# A nanobody against the histidine utilization repressor

Consider one histidine, set in a loop of the histidine utilization repressor from Enterobacteriaceae. Our starting nanobody gathers its CDR2 loop around it, while CDR1, CDR3 and the framework meet neighbouring strands and turns. Every structure and outcome here comes from computation rather than measurement.

The target: MYSSRSRSAPAPFYETVKQDICKKIADGVWQPHDRIPSEAELVAQYGFSRMTINRALRELTDEGWLVRLQGVGTFVAEPKRPVRAV

The starting binder: DVQLVESGGGLVQAGGSLRVSCAASGRTSSIYIMGWFRQAPGKEREFVAAIWWSVGIAYYADSVKGRFTISRDSAKNTVYLQMNSLKPEDTAVYYCAAFVINRSAGTGRIDVTEYWGQGTQVTVSS

Numbering runs sequentially along each chain, without an antibody scheme. Every swap is in the binder.

## Round 1

We begin with Ser54Arg, Tyr59Leu and Arg109Gly. Ser54 hydrogen-bonds to target Glu78, Tyr59 meets target His33, Arg35 and Phe75, and Arg109 rests on target Asp62.

Grafting these on leaves the predicted grip about the same, so we keep the start. Leu59 holds only Phe75 and Arg54 grazes Glu78, but new backbone bonds to target Thr61 and Asp62 may compensate.

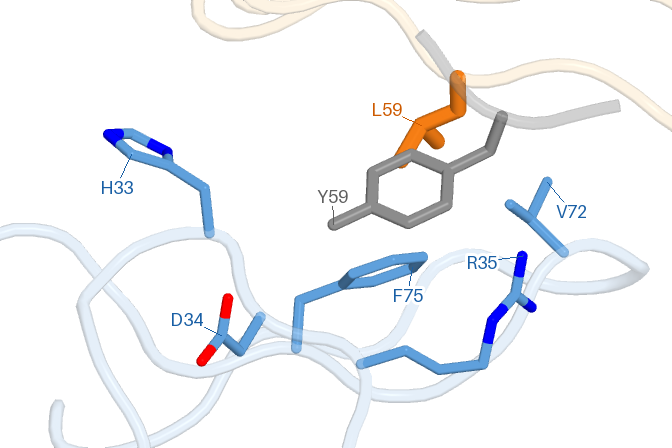
Tyr59Leu beside target His33, Arg35 and Phe75, with the old side chain gray, the new orange and the target blue. Only one of the repeated predictions is pictured each time, with dashes for its possible hydrogen bonds; the discussion ignores those that don't recur across predictions.

## Round 2

Next come Tyr32Arg, Thr107His and Gly108His. Only Tyr32, in CDR1, has steady contacts, with target Val67 and Glu78.

This variant is predicted to bind much like the running best, which stays. Arg32 forms a salt bridge with Glu78 and His108 reaches target Lys80, perhaps just replacing what the tyrosine supplied.

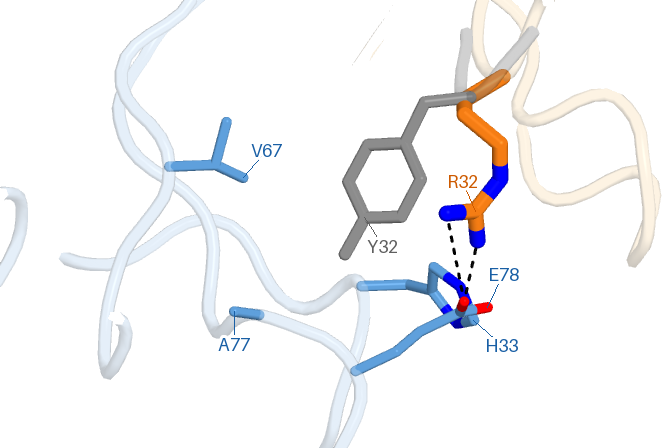
Tyr32Arg near target Val67 and Glu78.

## Round 3

Ser54Gly removes the hydroxyl bonded to target Glu78, and Ile110Phe enlarges a CDR3 residue lying on target Gly64.

The pair reduces predicted affinity. Phe110 keeps Gly64 and adds a backbone bond to target Asp62, while Gly54 loses contact. Round 1 tolerated losing that serine bond, so the cause is uncertain.

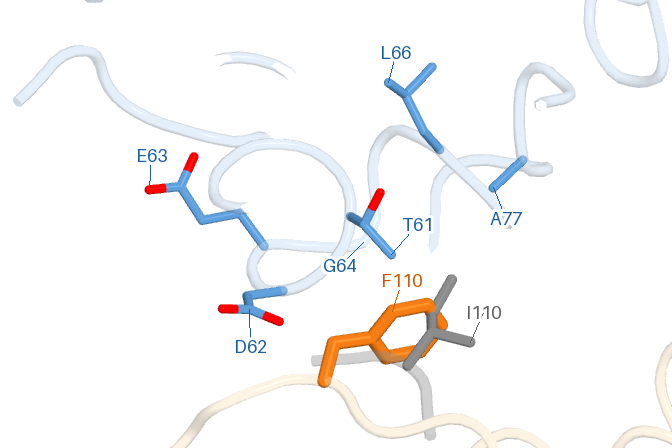
Ile110Phe near target Asp62 and Gly64.

## Round 4

Now take Val55Gln and Thr107Arg. Val55 leans on target His33; Thr107 has no steady partner.

The computed result is a loss in affinity. Gln55 only brushes His33, and Arg107 only brushes target Lys80. Glutamine may be too long to nestle against the histidine.

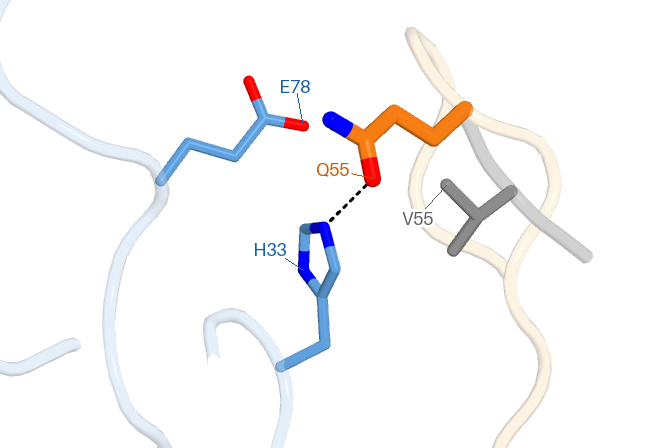
Val55Gln near target His33 and Glu78.

## Round 5

Here we have Tyr32Lys, Ile33Val and Arg109Gly. The old residues touch the target at Val67 and Glu78, at Leu69, and at Asp62, respectively.

Predicted binding improves greatly, giving a new running best. Val33 keeps Leu69, Lys32 has no steady contact, and Gly109 skims the target. Binder Phe37, Tyr59 and Ile110 gain contacts, suggesting that slimmer side chains let the nanobody settle. Yet round 2 gained those too, so they cannot explain everything.

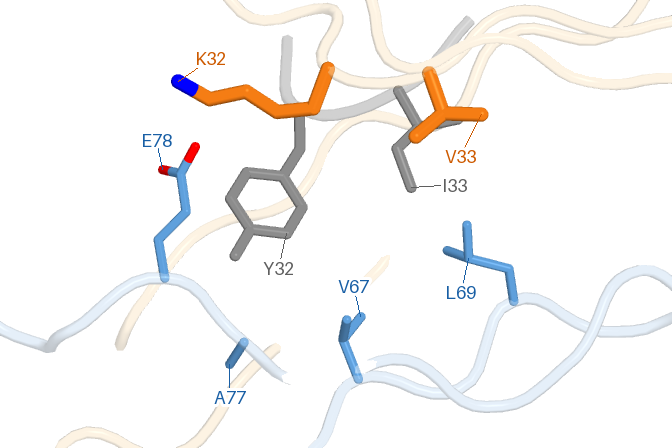
Tyr32Lys and Ile33Val near target Val67, Leu69 and Glu78.

## Round 6

We try Trp52Leu, Arg103Lys and Gly109Arg. Trp52 spans target His33, Val67 and Phe75. Arg103 now bonds to the backbone of target Gly64 and Glu78 and lies against Lys80. Gly109 makes glancing contact.

Predicted binding strength shrinks sharply, and no reliable pose emerges. Plausibly, leucine cannot cover the tryptophan's patch, and lysine cannot bridge backbone groups as arginine does.

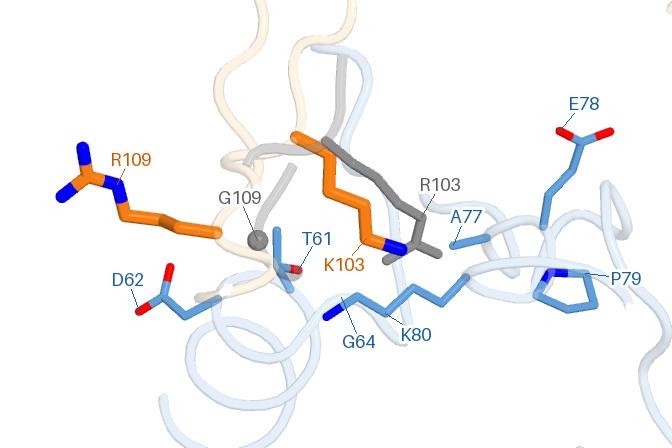
Arg103Lys and Gly109Arg near target Asp62, Gly64, Glu78 and Lys80.

## Round 7

Trp52Ser and Arg103Ile change those same two contact residues, alongside Gly108Tyr, where glycine grazes target Glu63, Gly64 and Lys80.

Grafting these on greatly loosens the predicted grip, leaving the pose uncertain. The ring and the arginine are again suspects, though we cannot separate them.

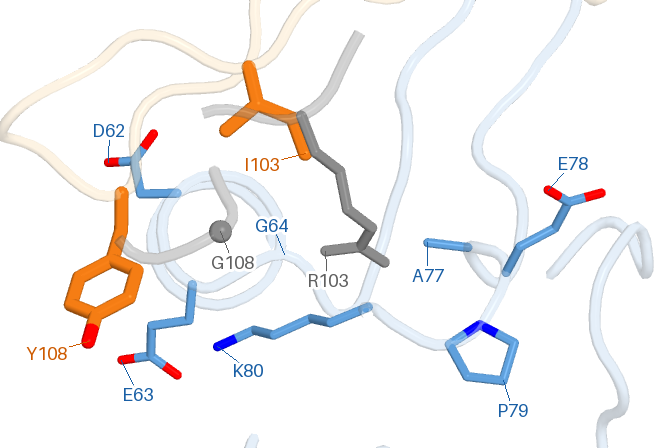
Arg103Ile and Gly108Tyr near target Gly64, Glu78 and Lys80, with the variant laid onto the earlier design's pose.

## Round 8

Consider Val55Thr, Phe99Tyr and Arg103Gly. Val55 touches target His33, Phe99 covers target Leu69 and Val72, and Arg103 makes its backbone bridge.

This variant is a weaker predicted binder. Tyr99 keeps its packing and adds a hydrogen bond to target Gln70's backbone, but Thr55 hardly reaches His33 and Gly103 loses contact. The missing bridge probably outweighs the new bond.

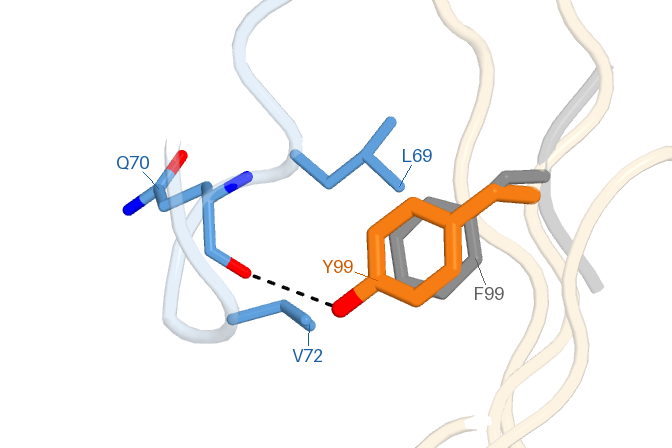
Phe99Tyr beside target Leu69, Gln70 and Val72.

## Round 9

Val33Ser, Val55Gln and Gly108Thr replace valines resting on target Leu69 and His33, and a glycine near target Lys80.

These swaps cut predicted affinity steeply, and the binder cannot be placed confidently. Serine is probably a poor partner for greasy Leu69, and Gln55 also featured in round 4's loss.

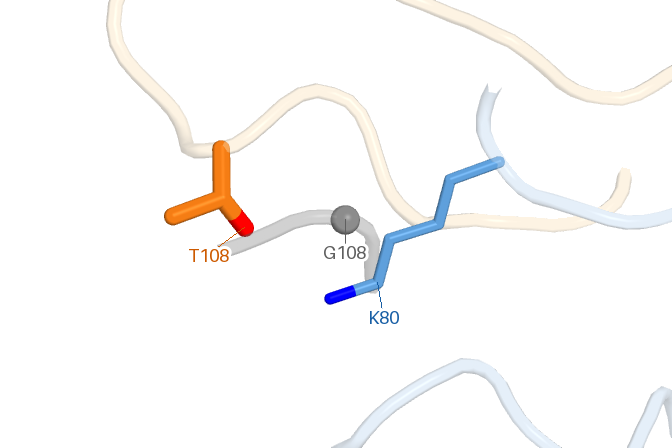
Gly108Thr near target Lys80, with the variant laid onto the earlier design's pose.

## Round 10

We turn to Tyr59Gln and Ile101Ser. Tyr59 bonds to the backbone of target His33 and Arg35 and packs against Arg35 and Phe75; Ile101 covers target Val67 and Leu69.

The computed result is a large loss in affinity, without a dependable pose. Both swaps remove nonpolar surface, which may be too much at once.

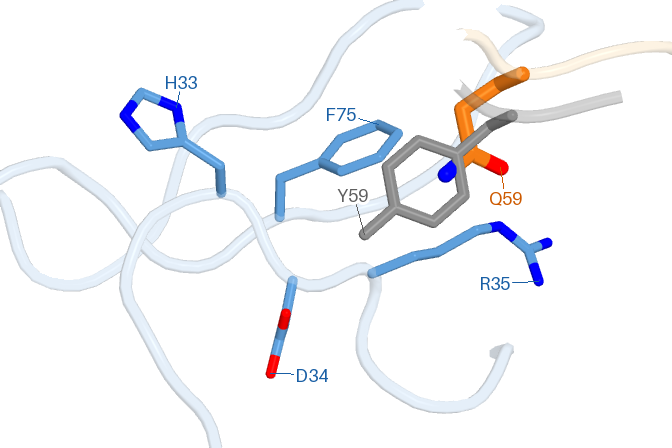
Tyr59Gln near target His33, Arg35 and Phe75.

## Round 11

Next are Val55Ser, Ile57Lys and Phe99Tyr. Val55 rests on target His33, Ile57 now scarcely reaches it, and Phe99 covers target Leu69 and Val72.

Predicted binding improves, and all three swaps join the running best. Ser55 hydrogen-bonds to His33. Lys57 lies along that histidine, bonds to target Pro32's backbone and forms a salt bridge with target Asp34. Tyr99 again finds Gln70's backbone. Polar partners seem to suit these loops, though the credit is shared.

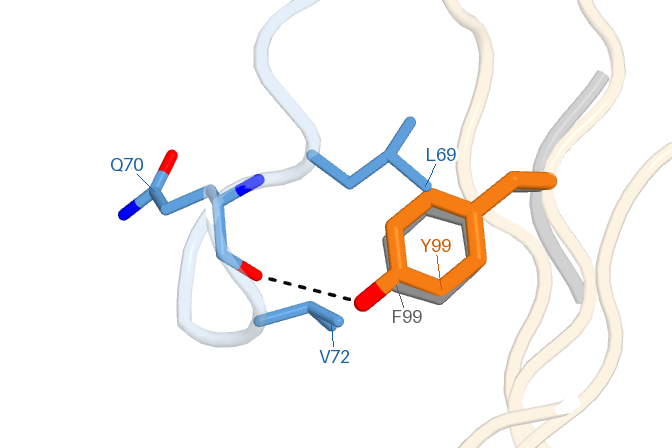
Phe99Tyr beside target Leu69, Gln70 and Val72.

## Round 12

Now come Lys32Leu, Tyr59Leu and Arg103Ser. Lys32 has no steady partner, while Tyr59 and Arg103 both bond to target backbone.

Predicted binding strength falls steeply. Leu32 barely reaches the target, Leu59 retains only target Phe75, and Ser103 loses contact. Since Leu59 was tolerated in round 1, suspicion leans toward the missing arginine, or the combination.

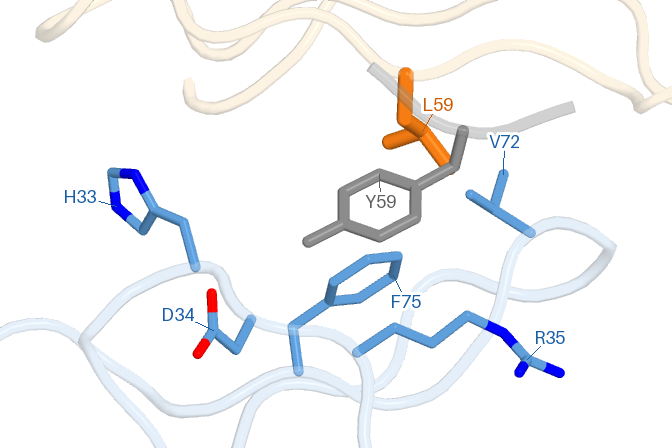
Tyr59Leu near target His33, Arg35 and Phe75.

## Round 13

Take Tyr59Trp, Gly109Asn and Glu114His. Tyr59 holds target His33, Arg35 and Phe75; the others graze target Asp62 and Gln70, respectively.

Grafting these on loosens the predicted grip. Trp59 keeps only its packing on Arg35, Asn109 loses contact, and His114 stays marginal. A larger ring apparently cannot stand in for tyrosine's hydroxyl.

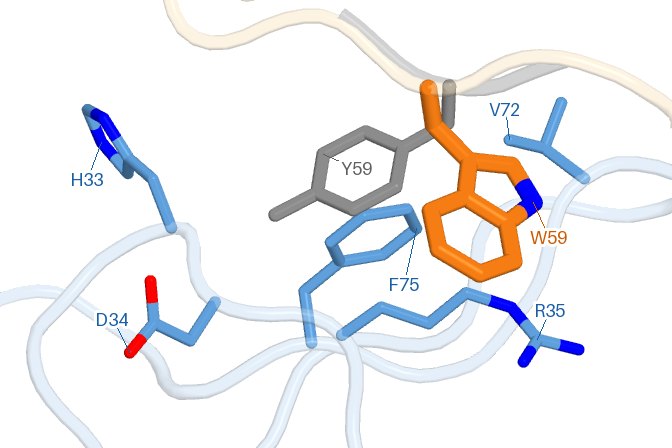
Tyr59Trp near target His33, Arg35 and Phe75.

## Round 14

With Trp53Leu and Ile101Thr, we change a CDR2 residue lacking steady contact and a CDR3 residue covering target Val67 and Leu69.

This variant is a stronger predicted binder and becomes the running best. Leu53 stays clear of the target, Thr101 only brushes Val67, and binder Ile110 leaves target Gly64. The contacts do not explain this gain.

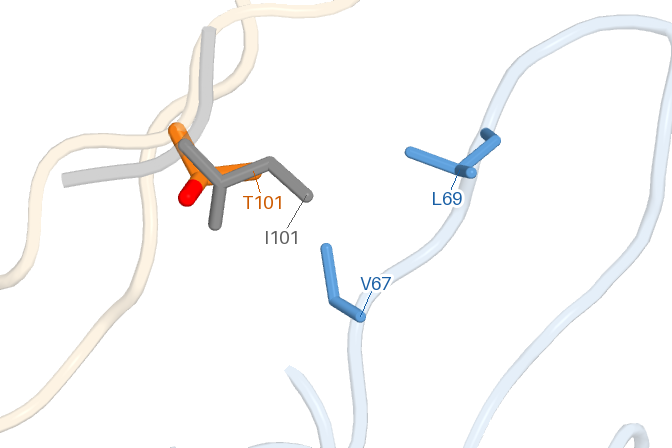
Ile101Thr near target Val67 and Leu69.

## Round 15

We try Tyr99Gly, Gly109Lys and Glu114His. Tyr99 engages target Leu69, Gln70 and Val72; the others touch only lightly.

The swaps sharply reduce predicted affinity, and the pose shifts. Gly99 and His114 lose contact, Lys109 grazes target Arg68, and framework Phe37 leaves target Gly71 and Val72. The ring probably helped seat that turn.

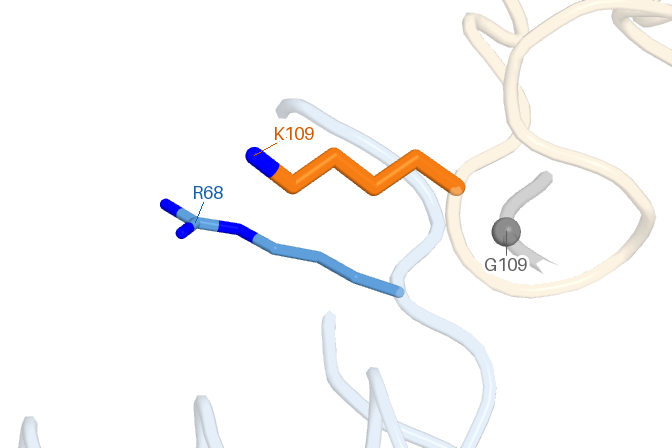
Gly109Lys near target Arg68, with the old binder laid onto the new pose.

## Round 16

Tyr99Gly now comes with Thr107Ile and Glu114Pro. Beside the tyrosine's contacts, Thr107 grazes target Glu63 and Glu114 grazes target Gln70.

The computed result is a large loss in affinity. Gly99 and Pro114 have no steady partners, Ile107 brushes target Asp62, and binder Arg103 loses its backbone bonds. Glycine and proline may be reshaping CDR3.

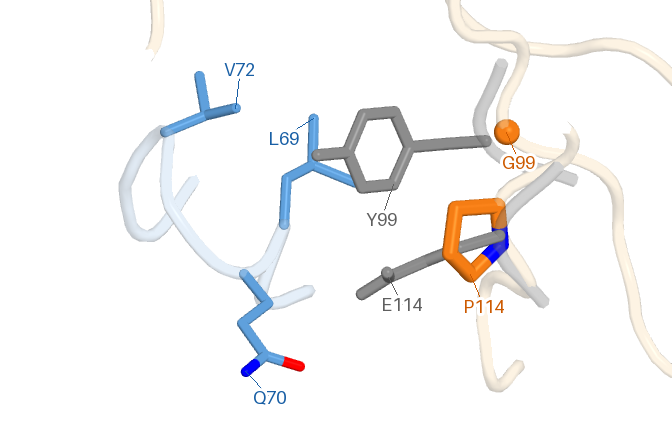
Tyr99Gly and Glu114Pro near target Leu69, Gln70 and Val72.

## Round 17

Consider Tyr99Thr, Arg103Tyr and Ile110Asn. Tyr99 covers the target's Leu69 to Val72 turn, Arg103 bridges target Gly64 and Glu78, and Ile110 rests on target Val67.

Predicted binding suffers badly. Thr99 keeps only Leu69, and Tyr103 merely packs on target Ala77. Asn110 bonds to the backbone of target Thr61 and Leu66, apparently too little to compensate.

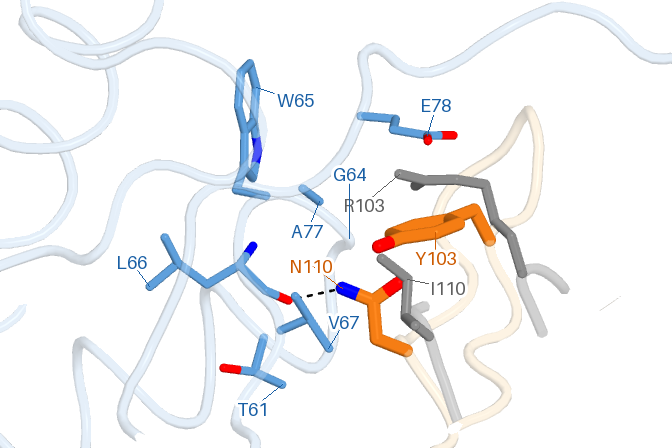
Arg103Tyr and Ile110Asn near target Thr61, Leu66, Val67 and Ala77.

## What this target wants

The best design combines rounds 5, 11 and 14. It is predicted to bind far better than the start, with a confidently modelled interface.

Its sequence: DVQLVESGGGLVQAGGSLRVSCAASGRTSSIKVMGWFRQAPGKEREFVAAIWLSSGKAYYADSVKGRFTISRDSAKNTVYLQMNSLKPEDTAVYYCAAYVTNRSAGTGGIDVTEYWGQGTQVTVSS

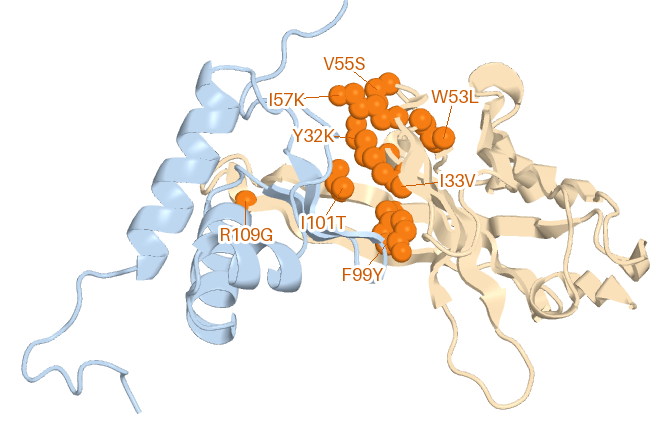
The final complex, target pale blue and binder pale orange, with side chains that differ from the start as orange spheres.

Around target His33, the predictions favor aromatic binder residues with polar neighbours: Trp52 for breadth, Tyr59 for backbone bonds, a small Ser55, and Lys57 reaching target Asp34.

Over target Val67, Leu69 and Val72, they favor nonpolar cover from binder Val33, Phe37, Phe47, Ile110 and Val112, with Tyr99 adding a bond to target Gln70. They also favor binder Arg103 bridging the backbone of target Gly64 and Glu78, and glycine at binder position 109.

They disfavor shrinking the binder's rings at 52 and 99, replacing Arg103, or putting glutamine at 55. Because the swaps always came in groups, each preference remains an inference.